The target is the large polyvalent-protein-associated domain-containing protein.

Target sequence: MATLRETASSYANEIREGIAWVVVWKTGRGWNASAFWLSCDTDVFEDDDLPEVRKILEQDPNAVMINGYYCGHLGEDMNVNELAAGIRWHYENGYNRLSNSTALPEEDNTQAIKVIYTFGSDERFPFRGGWVEIVAPSMRDAHAIFRKHYPDRTPGILNCSDYYTEQQFNESDMPITGNRGAFCHCKLSA

Starting minibinder: MRLTAAQNKEIHKKLKRLAKVDDAAFDAIGRPLMREYIKLRRREKAISKADDDSPEAIAITKRLREISDEVTAELEAYDRKTGQ

Computed backbone of the complex, before any changes:
């Protein structure tokens, strides 16, 4: 676990010289950074770096890309404290966020999953029987979309009978029999 | 005649590999080469392809080939040392 000053110290040369995108992000353990060396053909991440970059974005949607050649408020003559302040400035103000960068190719065949939310006979559910399908980047995102449309009746408890991945659902009898009939009430996506 | 995109990508991959496998060689040799590579590529992008025969464009291409040779030599030395 590193402080922002320690992170800046570790990557000072890379930042000052502008030879890498130094991605900086925050977790519950503090500040983190990794250097991703520039290709300079397109200013995008190399294909073999993309899995790590996407994992960072999952950990912190506010992650920032730092490079003294491209970024304002950073320069080759800055000491470690000045670099740390510049990094903090980008992070706190949302400048040069990884999520907004053209260096990160658009997601094309990705972690989008389909989650199926089924309803039993409880009259307090939004529907009796059937299911709702949600396509989202993750189970967490799918639940967030579900809760937005069908709010929890009890905080923290989904307002449905059960939920399944697409594989689980298709391996069950639910697509054929359902809990009162085999039908889909709604299809939502992120 | 400029290097192709594939040739430049190979130079970059070699420099990245050196950074991963040999910290001392990267700090001493690879990092200066990576910095120079990036600066040359940025300058090359600013030169029109119509000016490929200019002295500056020719010098850039020559230096990129030299960087390729130098990083290759460092990686071959590492591979010999580790039994590759």
């Amino acid at each position: 676990m590193a402080t922002l000053r320690e992170t800046a110290s570790s990557y000072a040369n890379e930042i000052r010289e502008g030879i890498a995108w130094v991605v900086v992000w925050k977790t519950g353990r503090g500040w983190n950074a990794s250097a991703f060396w520039l290709s300079c053909d397109t200013d995008v991440f190399e294909d073999d770096d993309l899995p790590e970059v996407r994992k960072i974005l999952e950990q912190d949607p506010n992650a920032v890309m730092i490079n003294g050649y491209y970024c304002g408020h950073l320069g080759e003559d800055m000491n470690v404290n000045e670099l740390a302040a510049g990094i903090r400035w980008h992070y706190e103000n949302g400048y040069n966020r990884l999520s907004n960068s053209t260096a990160l190719p658009e997601e094309d065949n990705t972690q989008a999953i389909k989650v199926i939310y089924t309803f039993g006979s409880d009259e307090r559910f939004p529907f009796r029987g059937g299911w709702v399908e949600i396509v989202a980047p993750s189970m967490r995102d799918a639940h967030a979309i579900f809760r937005k449309h069908y709010p929890d009746r009890t905080p923290g408890i989904l307002n449905c009978s059960d939920y399944y991945t697409e594989q689980q659902f298709n391996e069950s009898d639910m697509p054929i029999t359902g809990n009162r009939g085999a039908f889909c009430h709604c299809k939502l996506s992120a | 005649m400029r290097l192709t995109a594939a040739q430049n990508k190979e130079i970059h991959k070699k420099l990245k590999r050196l950074a991963k496998v040999d910290d001392a060689a990267f700090d001493a040799i690879g990092r200066p080469l990576m910095r120079e590579y990036i600066k040359l590529r940025r300058r090359e992008k600013a030169i029109s392809k119509a000016d490929d025969d200019s002295p500056e464009a020719i010098a850039i291409t020559k230096r990129l080939r030299e960087i390729s040779d130098e990083v290759t030599a460092e990686l071959e030395a590492y591979d010999r040392k580790t039994g590759q």

All structures here are modeled, and every binding outcome is a prediction drawn from those models, not a measurement.

## Variant 1: R42K

R42K leaves predicted binding about the same. The substitution keeps a positive charge on binder helix 2, trading a guanidinium group for an amine. Neither version docks convincingly, so there are no contacts to compare, and the starting design remains the current lead.

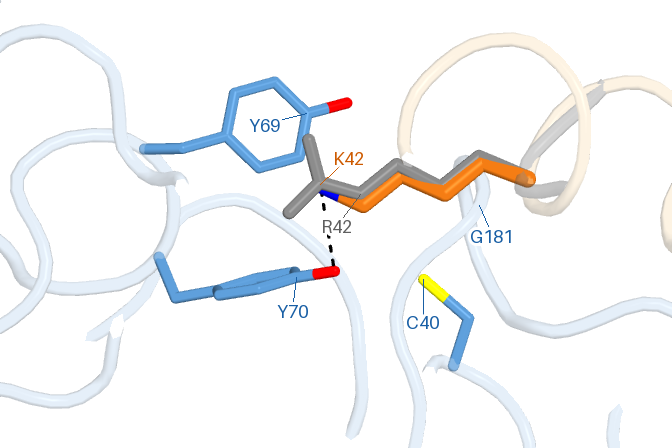
R42K with the old binder laid onto the new pose, showing the old side chain in gray, the new one in orange, and target Cys40, Tyr69, Tyr70 and Gly181 in blue. The close-ups each come from a single predicted structure, whose polar contacts are dashed; a bond that most other predictions lack is treated as absent in the text.

## Variant 2: K16N+K45Y

With K16N+K45Y, computed binding goes down. Each of the binder's first two helices loses a positive charge, which could matter against acidic target residues. Without a reliable pose that is only a guess, and neither substitution can be singled out. Both are dropped.

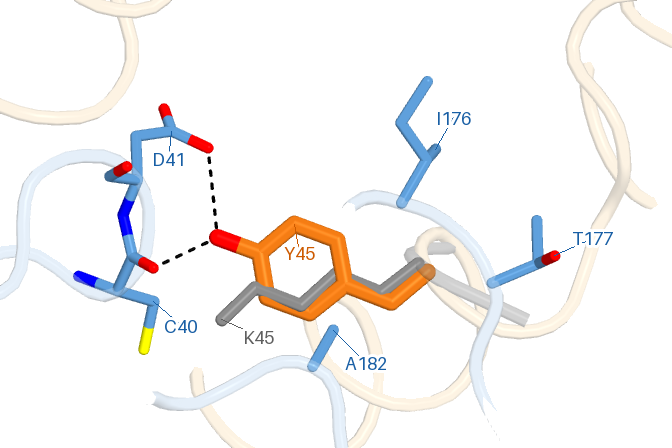
K45Y near target Cys40, Asp41, Ile176 and Thr177, with the old binder laid onto the new pose.

## Variant 3: H12Y

H12Y makes little difference to predicted binding. A larger, hydroxyl-bearing ring replaces histidine on binder helix 1, but the binder's placement stays uncertain, and the current lead is unchanged.

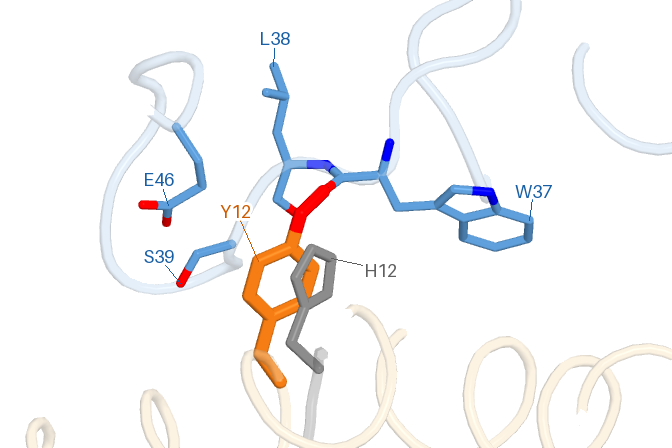
H12Y beside target Trp37, Leu38, Ser39 and Glu46.

## Variant 4: A5R+Y37I

The A5R+Y37I variant is a poorer predicted binder and is set aside. Binder helix 1 gains a long cationic side chain, while helix 2 exchanges an aromatic ring for a branched aliphatic group. No dependable contacts are available to explain the decline.

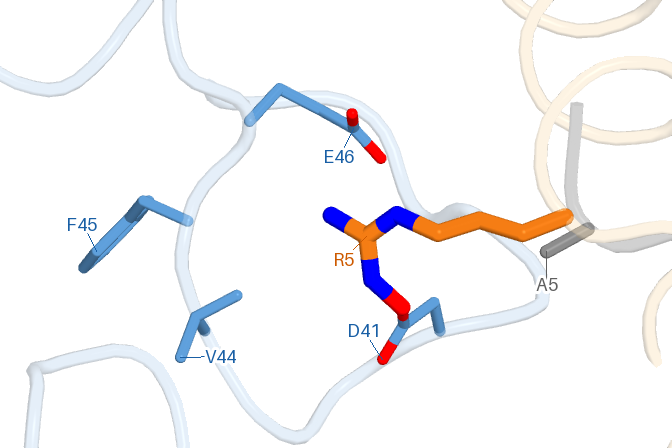
A5R near target Asp41, Val44, Phe45 and Glu46, with the old binder laid onto the new pose.

## Variant 5: K16E

K16E is predicted to weaken binding. Docking is unresolved before and after this charge reversal on helix 1. Still, both variants that remove binder Lys16 have fared worse, which suggests its positive charge is useful. The lysine stays.

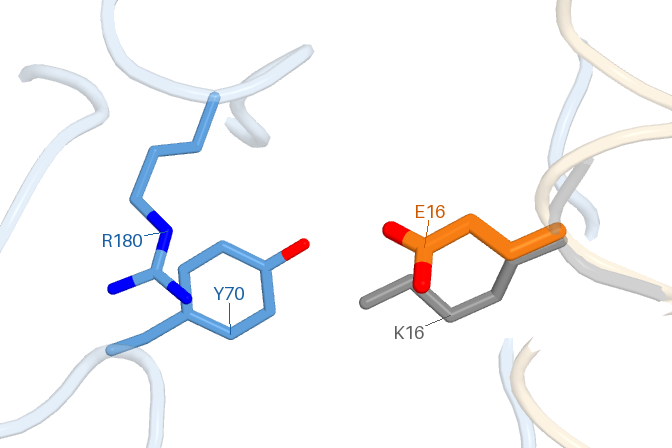
K16E near target Tyr70 and Arg180, with the old binder laid onto the new pose.

## Variant 6: K16P+F26N

Together, K16P+F26N are predicted to impair binding. Proline removes a charge and tends to disrupt a helix, while asparagine takes a hydrophobic ring from binder helix 2. Either could be costly, but no trustworthy pose is available, and the starting design is still the current lead.

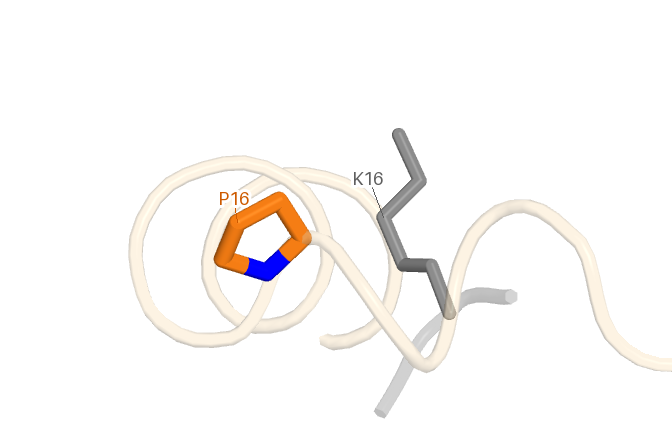
K16P with the old binder laid onto the new pose and no target residue close enough to draw.

## Variant 7: H12F

H12F is predicted to strengthen binding, and this variant becomes the current lead. The binder now settles into a defined pose, with its Phe12 resting against target Trp37, Leu38, Ser39 and Glu46.

A nonpolar ring plausibly suits the tryptophan and leucine better than histidine does. Aromaticity alone seems insufficient, since tyrosine brought no gain. Its hydroxyl may be awkward to fit or costly to bury here.

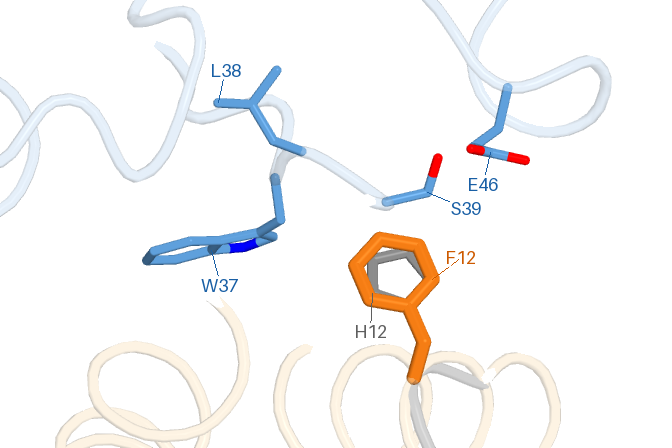
H12F against target Trp37, Leu38, Ser39 and Glu46, with the old binder laid onto the new pose.

## Variant 8: I38M

I38M gives a poorer predicted binder. In the current lead, Ile38 on helix 2 nestles against target Ile19 and Trp37, whereas the methionine variant has no dependable pose. Both side chains are hydrophobic, so isoleucine's compact, branched shape probably matters. It is retained.

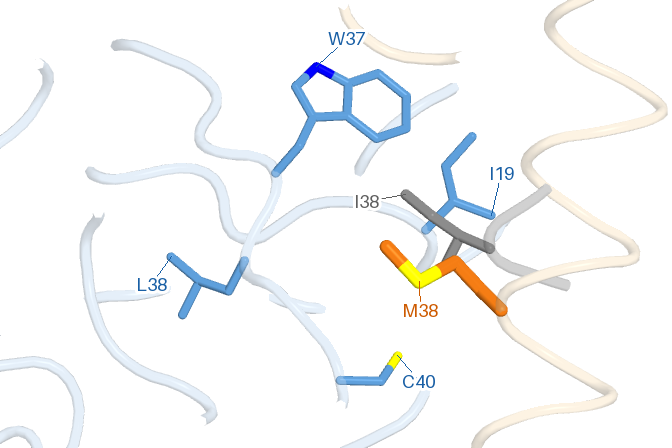
I38M beside target Ile19, Trp37, Leu38 and Cys40.

## Variant 9: R35K

Computed binding goes down sharply with R35K. Arg35 on binder helix 2 lies against target Glu17 and Ile19 and forms a salt bridge with that glutamate. Lysine keeps the charge, yet the docking becomes uncertain. The site likely needs arginine's longer reach or broad, flat guanidinium group, so Arg35 stays.

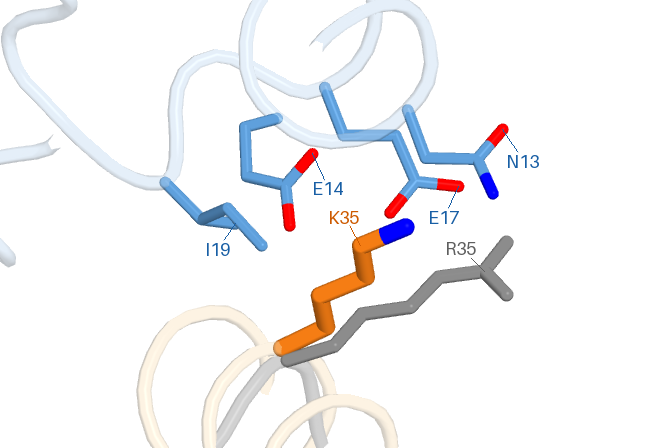
R35K laid onto the earlier design's pose, near target Asn13, Glu14, Glu17 and Ile19.

## Variant 10: F12W+K16T

F12W+K16T is a far poorer predicted binder and is discarded. In the current lead, Phe12 covers the patch around target Trp37, and binder Lys16 forms salt bridges with target Asp48 and Asp49. The variant cannot be placed reliably. Tryptophan may be too bulky, and threonine cannot make those salt bridges, but the two effects cannot be separated.

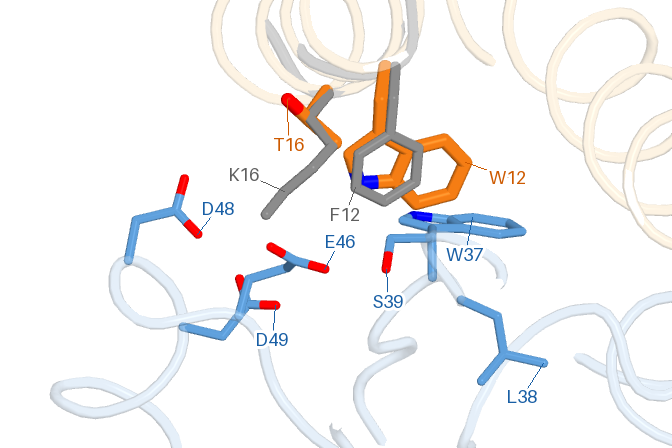
F12W+K16T laid onto the earlier design's pose, near target Trp37, Leu38, Ser39, Glu46, Asp48 and Asp49.

## Variant 11: I38D

I38D is predicted to impair binding severely. It puts a short, charged side chain where binder Ile38 meets target Ile19 and Trp37, and the defined pose is lost. Burying a carboxylate against nonpolar groups is expensive, which may be why aspartate fares even worse than methionine. The current lead still carries only H12F.

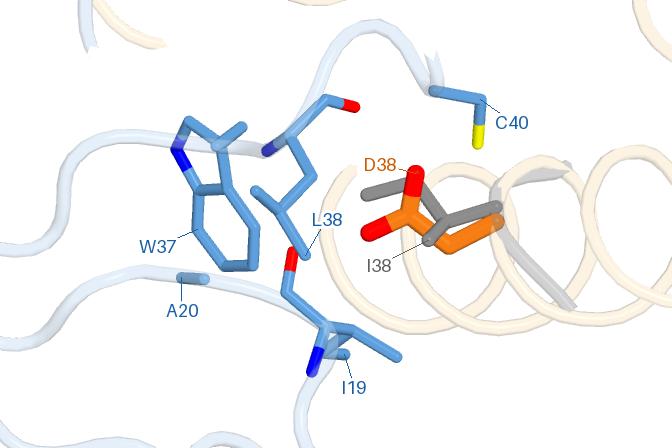
I38D laid onto the earlier design's pose, near target Ile19, Ala20, Trp37, Leu38 and Cys40.

## Variant 12: D27Q

With D27Q, computed binding goes up substantially, and the substitution joins H12F in the current lead. Neither aspartate nor glutamine at this helix 2 position makes lasting contact with the target. One helical turn away, however, binder Arg31 gains a hydrogen bond to the backbone of target Ser10.

The effect appears indirect. Removing a nearby negative charge might free Arg31 to reach the target, and glutamine generally favors a helix more than aspartate does.

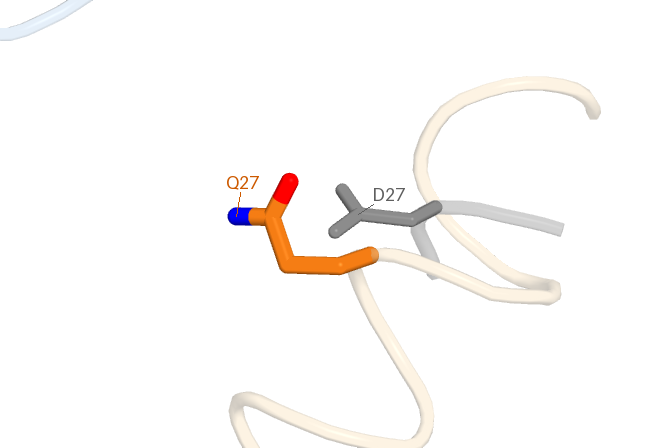
D27Q, with no target residue close enough to draw.

## Variant 13: A25E+S48D

A25E+S48D is predicted to improve binding, and both substitutions are carried forward. Binder position 25 is in helix 2 and position 48 is in a loop, and neither engages the target consistently before or after.

The contacts shift elsewhere. Binder Ala19 now touches target Trp37, and binder Lys20 hydrogen-bonds to target Ser34 and the backbone of Ala35. Meanwhile, binder Phe26 loses its packing against target Trp37, as does binder Lys39 against target Glu17. This suggests a small change in how the helices sit, though neither substitution can take the credit alone.

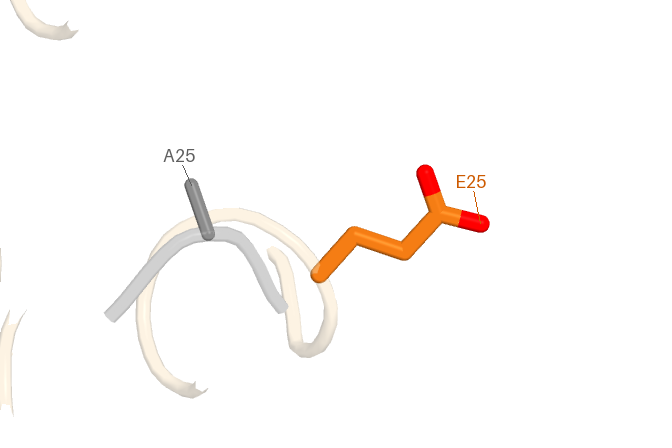
A25E with the old binder laid onto the new pose and no target residue within drawing range.

## Variant 14: F12N+R41Y

F12N+R41Y is predicted to weaken binding greatly and is not kept. Binder Asn12 touches target Cys40 instead of the Trp37, Leu38, Ser39 and Glu46 patch that phenylalanine covers. On helix 2, binder Tyr41 sits against target Cys40, as Arg41 does in the current lead.

Binder Lys16 also loses its salt bridges to target Asp48 and Asp49, and binder Lys45 no longer rests on target Cys40. Losing the phenyl ring is a plausible cause, but R41Y is untested alone and may contribute.

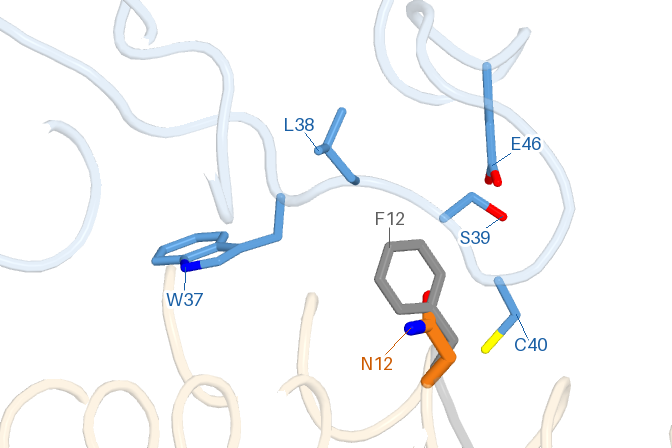
F12N beside target Trp37, Leu38, Ser39, Cys40 and Glu46.

## Variant 15: P32K

Predicted binding is essentially unchanged by P32K. Replacing a proline might be expected to help binder helix 2, but neither residue has a persistent target contact. The current lead keeps Pro32.

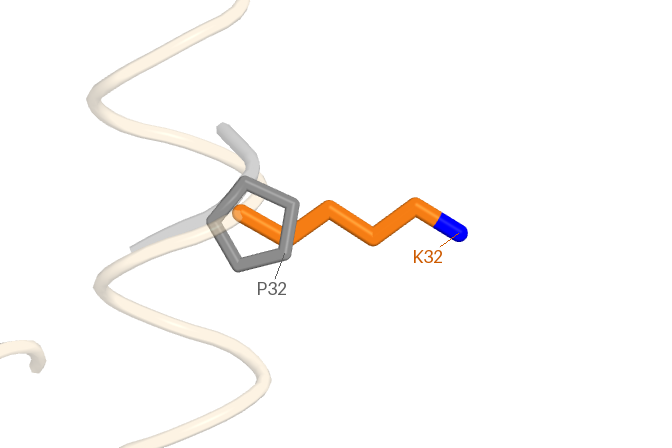
P32K, with no target residue near enough to show.

## What the target wants

The best design is variant 13, which carries H12F+A25E+D27Q+S48D. It is a far better predicted binder than the start, with a confidently modeled interface.

Final sequence: MRLTAAQNKEIFKKLKRLAKVDDAEFQAIGRPLMREYIKLRRREKAIDKADDDSPEAIAITKRLREISDEVTAELEAYDRKTGQ

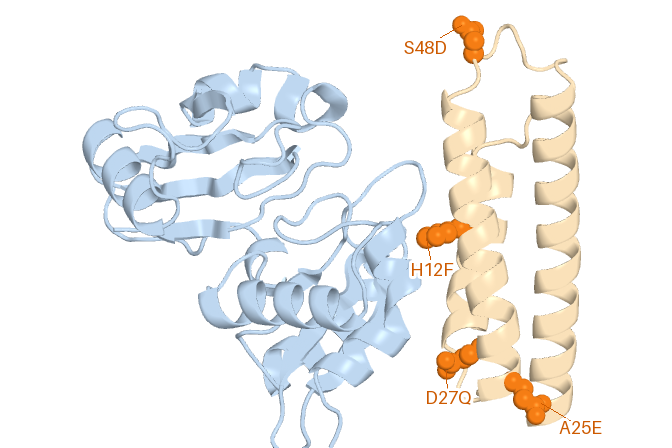
The final complex, with the target in pale blue, the binder in pale orange and the H12F+A25E+D27Q+S48D side chains as orange spheres.

The predictions favor a hydrophobic center built around target Trp37, which binder Phe12, Ala19, Met34 and Ile38 all contact. Among the residues tried, binder position 12 does best with a plain phenyl ring. Position 38, which also meets target Ile19, prefers branched, nonpolar isoleucine.

Around that center, the models favor long, positively charged side chains facing the target's acidic residues. On binder helix 1, Lys16 pairs with target Glu46, Asp48 and Asp49, and Lys20 with target Glu52. On binder helix 2, Arg31 pairs with target Glu14, Arg35 and Lys39 with target Glu17, and Lys45 with target Asp41. Binder Arg41 leans on target Cys40, while binder Arg42 hydrogen-bonds to the backbone of target Glu17 and Gly18.

Away from the interface, the predictions favor glutamine over aspartate at binder position 27, along with Glu25 and Asp48 as a pair, so making the binder more positive is not a general rule. They argue against reversing the charge at binder position 16, putting methionine or aspartate at 38, or giving up Phe12. They also warn against treating lysine as a stand-in for Arg35.